The target is a helix-turn-helix domain protein, possibly a single domain of a longer chain. Its binding site is a group of helices and adjoining loops, with hydrophobic side chains set among polar and charged ones.

Target sequence: MTNKEQFLFSALDLFKDMIKNGECSKQDINYFCDFSKRELDNRGASVGKKQWLTKEDASEMLGVSTSTFDRYVLKGGLPRGKKILGQKSLVWKREQVEQCKMLMLLKAK

The binder is a 113-residue nanobody that starts as: QVQLQESGGGLVQPGGSLRLSCAASGTDSFLFFLGWYRQAPGKERELVASIDGDDSTRYAESVEGRFTISRDNVKNTLYLQMNSLKPEDTAMYYCRDYFTNSWGQGTQVTVSS

Structure prediction before any mutation:
Amino acid sequence: MTNKEQFLFSALDLFKDMIKNGECSKQDINYFCDFSKRELDNRGASVGKKQWLTKEDASEMLGVSTSTFDRYVLKGGLPRGKKILGQKSLVWKREQVEQCKMLMLLKAK
Amino acid sequence: QVQLQESGGGLVQPGGSLRLSCAASGTDSFLFFLGWYRQAPGKERELVASIDGDDSTRYAESVEGRFTISRDNVKNTLYLQMNSLKPEDTAMYYCRDYFTNSWGQGTQVTVSS
């Protein structure tokens, strides 16, 4: 079982709980479905999108301030940024940030 | 990969306290969204408490006010402080990392006189 499939099993458990508790809007369903399609699509997914995000881009994707983003990284709630060739600042994998966003959504009541 | 190991279970009298620990290790471990689950014999595994990267917590109604989830990211350890234990809290307790869908092996908690 792939890492993406393992993550989806976690997300499905949380999504089931949202449905059982009556906390699942139509918008939540659509977002979960779109996310699941992207995670299972091994071809063409994320074409034309940057695979490495700056702190600013990752923070915007998560809907948090850069100070909050820094606190998450400091607390170990997000991976440390990576230094890659040709980049002046630390970067984060889009895939990991998108997975973190999904978990944040699924925790909401 | 993340590897999880629970400890701190045992036999305790009703009204007593226990503190469970879950040590995390691995080359890419980070502790963004974690939970404690429990499973009594013949029952489904149920969520007891969860904590996210912003330290926001959620508890099952049956344990709210009695149990406290916390973590120490320097030690990569998740905790469950269990107070005012009742016989119905008797179960195998598991920690879970949602990001990797990793589970520990479990630690037994038994509450009886």

At the outset, the binder's CDR1 lies against the target's Gly76–Pro79 loop and reaches Leu14, Cys100, Leu103 and Met104. CDR2 meets target Glu23, Tyr72, Lys75 and Lys107, while CDR3 spans the target helices bearing Ser10 and Gln99. Every structure and binding effect here is computed rather than measured. Each variant is built on and compared with the template, meaning the best design so far.

With T100V, the binder may well bind the target less avidly, by prediction. Binder Thr100 in CDR3 only grazes target Gln6, yet replacing its hydroxyl with a methyl leaves the complex without a reliable pose. So faint a contact does not explain the loss, and the starting design remains the template.

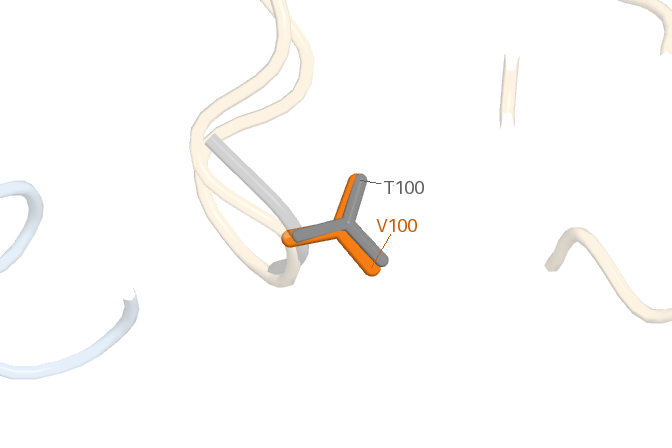
T100V, with the old side chain gray and the new one orange; target residues, blue in close-ups, are too distant to appear here. The close-ups each come from a single predicted structure, whose polar contacts are dashed; the description keeps to bonds found in a majority of the models.

With D54F, the binder likely ranks far above the template in predicted affinity. In CDR2, Asp54 rests against target Tyr72 alone, whereas the phenyl ring contacts Val64, Thr68, Tyr72, Leu78 and Met104. This largely hydrophobic pocket probably suits a ring much better than a carboxylate, which is costly to strip of water. Nearby, binder Asp55 and Ser56 gain hydrogen bonds to target Tyr72 and Lys107, respectively. Binder Asp52 loses its salt bridge to that lysine, and binder Phe32 leaves target Gly77. D54F is carried forward.

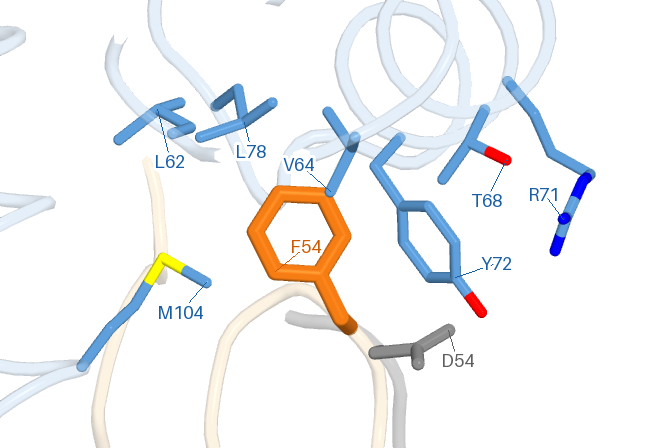
D54F among target Val64, Thr68, Tyr72, Leu78 and Met104.

Here F99N lowers predicted binding. Phe99 in CDR3 nestles among target Phe7, Gln96, Gln99, Cys100 and Leu103, while asparagine merely brushes Phe7, Gln99 and Leu103. The small amide presumably cannot cover the surface that the ring does, and the return of the salt bridge from binder Asp52 to target Lys107 is not enough to compensate. The template keeps Phe99.

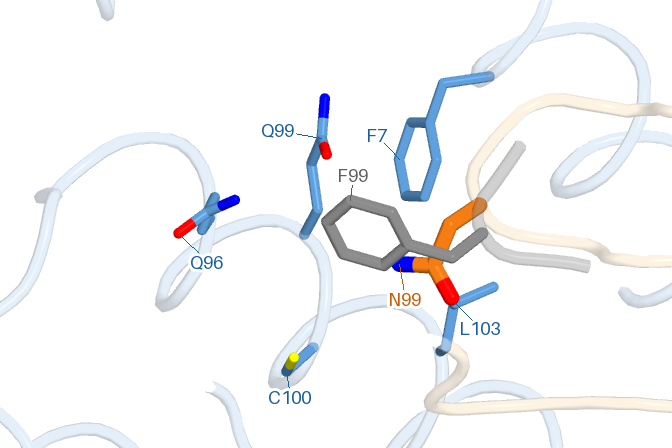
F99N with target Phe7, Gln96, Gln99, Cys100 and Leu103.

The computed affinity of the F32Y variant, set against the template, comes out far behind. Phe32 in CDR1 sits among target Leu78, Cys100, Leu103 and Met104, but tyrosine contacts only Gly77. Binder Leu31 also loses its backbone hydrogen bond to target Gly76, and binder Phe54 loses target Val64 and Thr68. The hydrophobic recess seems unable to accommodate the added hydroxyl, with consequences that spread to CDR2.

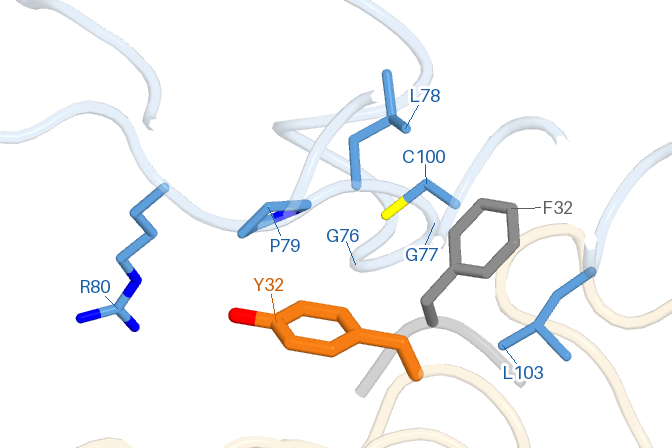
F32Y beside the target's Gly76–Arg80 loop, Cys100 and Leu103.

The S56W variant is predicted to bind the target far worse. Ser56 in CDR2 hydrogen-bonds to target Lys107 through both backbone and side chain. Tryptophan keeps the backbone bond but can only lean its ring on the lysine. The bond from binder Asp55 to target Tyr72 also disappears, along with CDR3 contacts to target Phe7 and Leu103. A small polar side chain appears to fit better here, and serine stays.

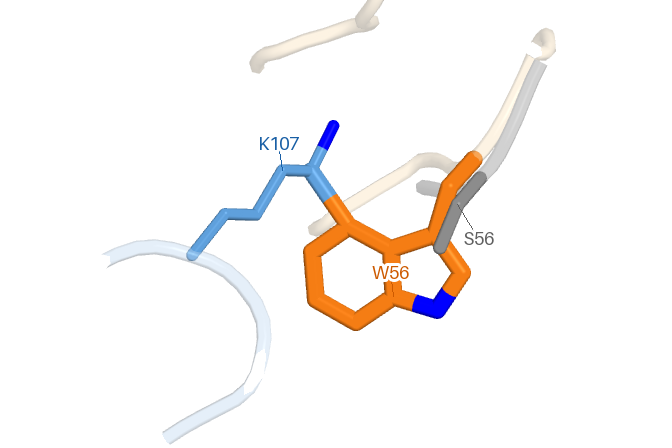
S56W next to target Lys107.

The F32V variant, set against the template, is modelled as a much weaker binder. Like tyrosine, valine gives up target Leu78, Cys100, Leu103 and Met104 for Gly77, and the backbone bond from binder Leu31 to target Gly76 breaks. Hydrophobicity alone is apparently insufficient: the recess seems to need the reach and flat shape of an unsubstituted phenyl ring.

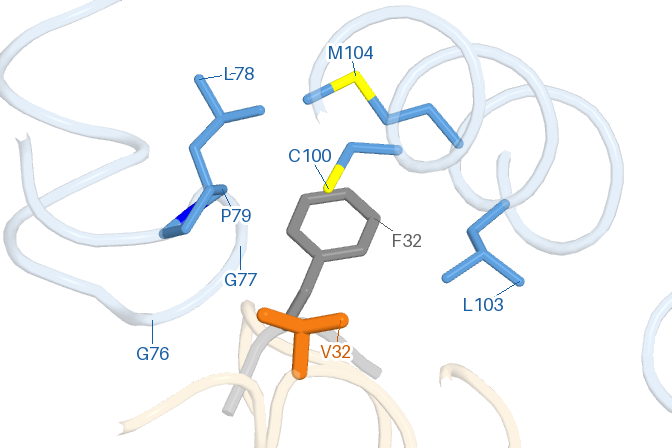
F32V with target Gly77, Leu78, Cys100, Leu103 and Met104.

With F33Y, the prediction is that the binder may well bind more avidly. Phe33 in CDR1 contacts target Leu14, Leu103 and Lys107; tyrosine retains both leucines and drops the lysine. No new hydrogen bond appears, so the contacts do not explain the gain. One possibility is that the ring covers the leucines while its hydroxyl stays in water. F33Y joins D54F in the template.

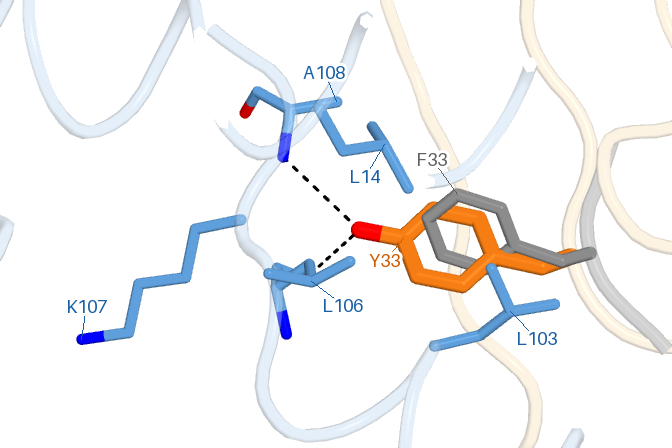
F33Y near target Leu14, Leu103, Leu106, Lys107 and Ala108.

With S50F, the binder likely ranks far below the template in computed affinity. Ser50 in CDR2 has no consistent contact with the target, and with phenylalanine the binder can no longer be placed with confidence. The ring may crowd neighbouring binder side chains, though no contact establishes this. The substitution is dropped.

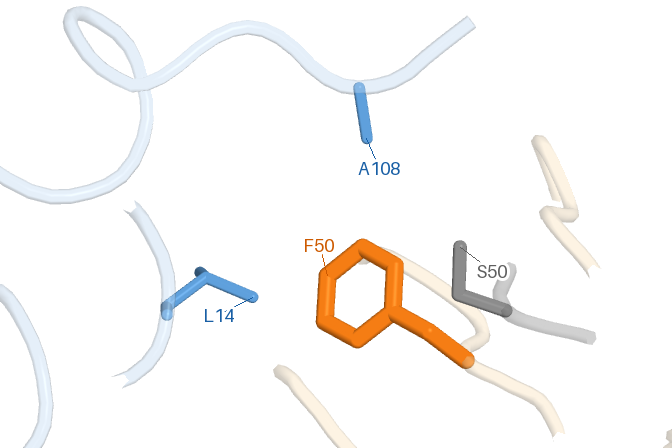
S50F with target Leu14 and Ala108.

Here D97Y sharply lowers predicted binding. Asp97 in CDR3 just skims target Ser10, and tyrosine finds no lasting partner. Farther away, binder Phe32 trades target Leu78 for Gly77, and binder Phe54 loses target Val64 and Thr68. The aspartate may therefore help to hold the binding loops in shape, and the template retains it.

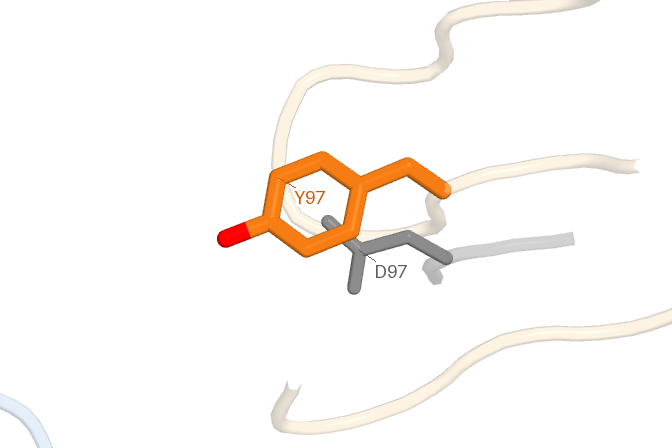
D97Y, with no target residue near enough to be drawn.

The predicted affinity of the F99W variant comes out behind that of the template. Tryptophan preserves the phenylalanine's contacts with target Phe7, Gln96, Gln99 and Cys100 but loses Leu103. New contacts from binder Arg58 to target Lys109, and from binder Asn73 to the backbone of target Gly76, do not make up the difference. Taken with F99N, this suggests that the site rewards the shape of phenylalanine more than sheer size.

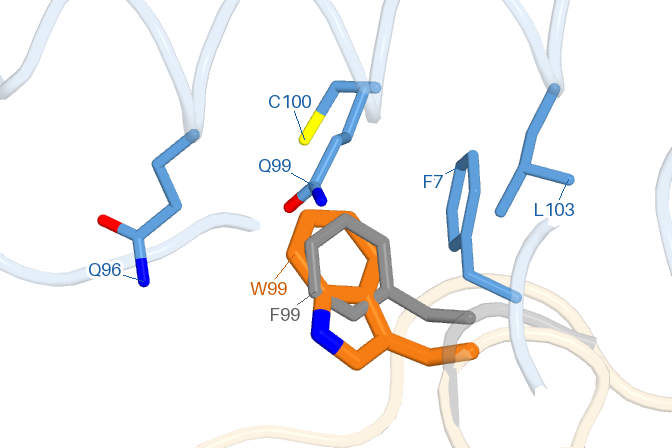
F99W among target Phe7, Gln96, Gln99, Cys100 and Leu103.

The L31D variant is expected to bind the target far worse. Leu31 in CDR1 forms a backbone-to-backbone hydrogen bond with target Gly76, whereas the aspartate variant yields no trustworthy arrangement of the complex. Aspartate could make the same bond in principle, so the leucine side chain may help to position the loop. The template is unchanged.

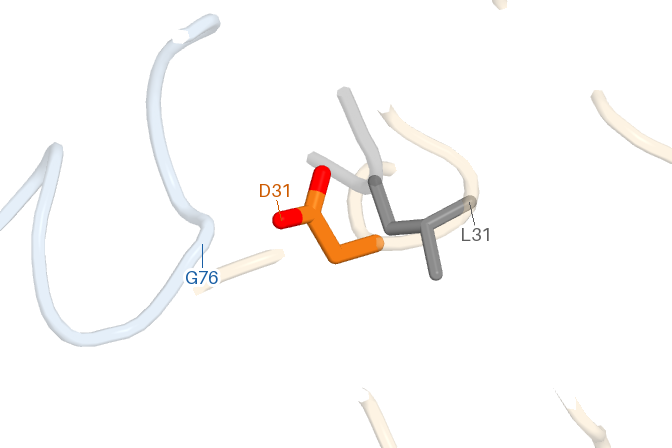
L31D beside target Gly76.

The F32Y variant, now built on and set against the D54F/F33Y template, is a far weaker binder in the prediction. The ring again leaves target Leu78, Cys100, Leu103 and Met104, this time for Gly76 and Gly77. As before, binder Leu31 loses its backbone bond and binder Phe54 part of its pocket. A hydroxyl that is welcome at binder position 33 is thus disfavored one residue away, in both backgrounds.

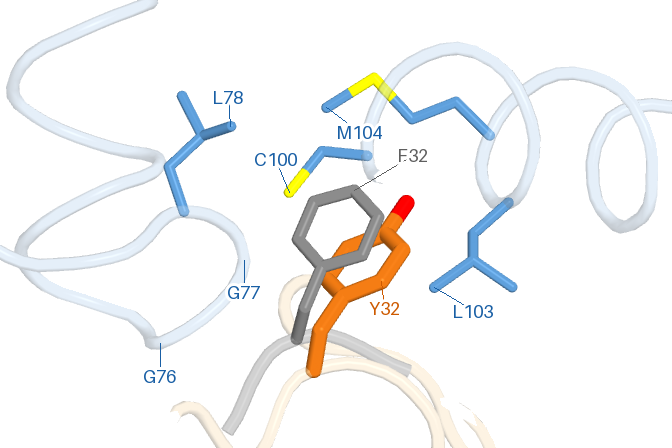
F32Y with target Gly76, Gly77, Leu78, Cys100, Leu103 and Met104.

With Y33V, the binder as modelled may well bind much less avidly. Binder Tyr33 spans target Leu14 and Leu103, while valine reaches only Leu103. Binder Ser50 and Arg58 pick up contacts with target Lys107 and Lys109, respectively, without offsetting the loss. Both aromatic residues tried here touch the two leucines, which suggests that the length of a ring matters. Tyrosine stays.

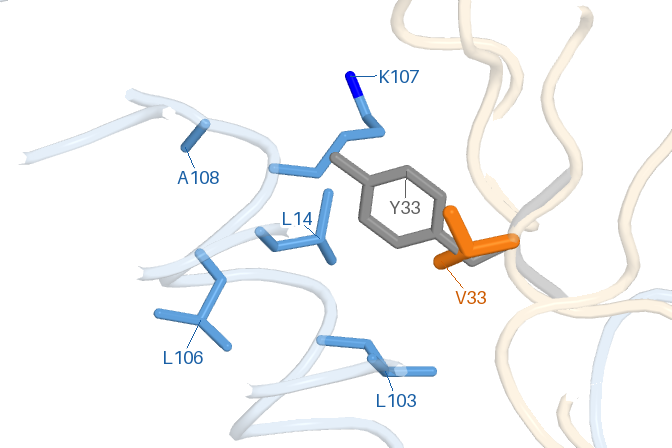
Y33V near target Leu14, Leu103, Leu106, Lys107 and Ala108.

With F54T, the binder likely ranks below the template in predicted affinity. Binder Phe54 engages target Val64, Thr68, Tyr72, Leu78 and Met104, but threonine makes only glancing contact with Tyr72 and Met104. Since a small neutral residue also falls short, the benefit of D54F probably owes something to filling the pocket, beyond removing a charge.

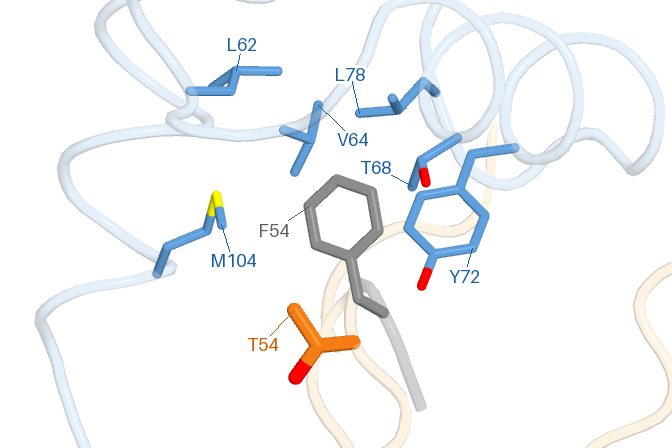
F54T among target Val64, Thr68, Tyr72, Leu78 and Met104.

Here T100K greatly lowers computed binding. The light touch of binder Thr100 on target Gln6 gives way to an uncertain placement of the binder, as it does with valine. The contacts again offer no explanation, although threonine may support the conformation of CDR3 in a way that neither replacement can.

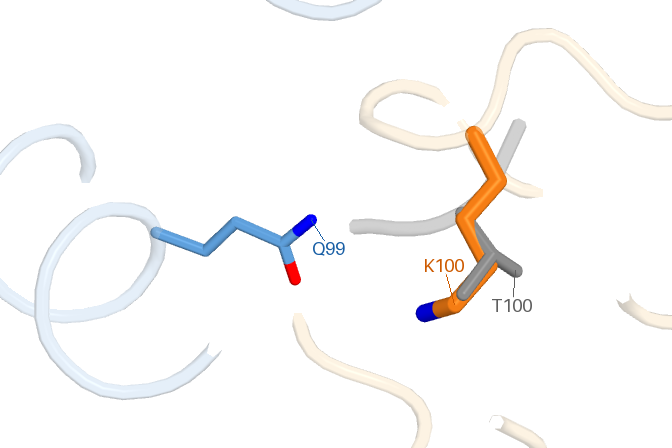
T100K with target Gln99.

The modelled affinity of the Y98W variant, set against the template, comes out far behind. Tyr98 in CDR3 lies against target Ser10, Leu14 and Leu103, and its backbone hydrogen-bonds to that serine. With tryptophan, no dependable binding mode emerges. The larger indole may not fit between these helices, and the substitution is not kept.

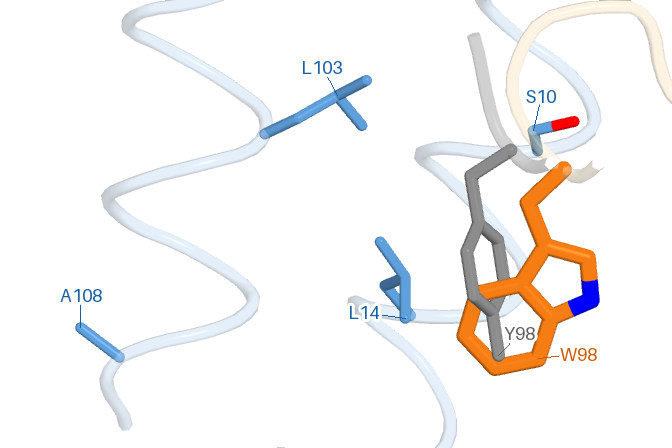
Y98W beside target Ser10, Leu14, Leu103 and Ala108.

The best design overall is D54F/F33Y, which has a confidently modelled interface and is predicted to bind far better than the start. Its sequence is: QVQLQESGGGLVQPGGSLRLSCAASGTDSFLFYLGWYRQAPGKERELVASIDGFDSTRYAESVEGRFTISRDNVKNTLYLQMNSLKPEDTAMYYCRDYFTNSWGQGTQVTVSS

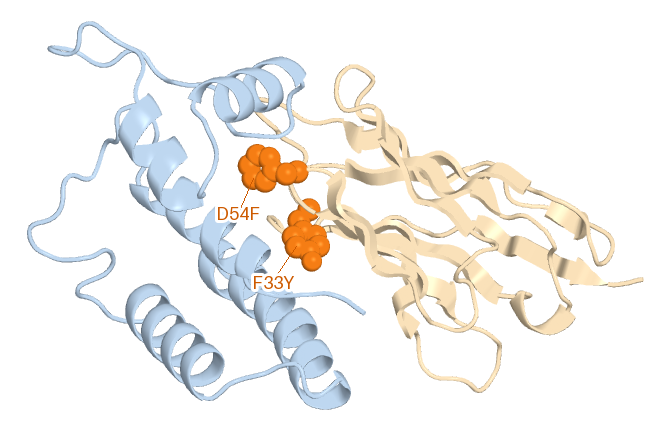
The whole final complex, with the target pale blue, the binder pale orange and the D54F/F33Y side chains as orange spheres.

For this target, the predictions favor a core of aromatic binder residues, each matched to its own site. Phe54 fills the pocket between target Val64, Tyr72 and Met104, and binder Phe32 occupies the adjoining recess at target Leu78 and Cys100. Binder Tyr33 and Tyr98 cover target Leu14 and Leu103, while binder Phe99 fits between target Phe7 and Leu103.

Polar contacts surround this core. Binder Asp28, Asp55, Arg58 and Arg96 form salt bridges with target Arg80, Lys75, Glu23 and Asp13, respectively, and binder Asn101 hydrogen-bonds to target Gln6 and Ser10, though no variant tests these directly. The predictions also favor keeping binder Leu31, Ser50, Ser56, Asp97 and Thr100, even where the side chain has little contact with the target. The binder changes they disfavor are small residues in place of the rings at 32, 33, 54 and 99, a hydroxyl on the ring at 32, tryptophan at 98 or 99, and bulky aromatics at 50, 56 or 97.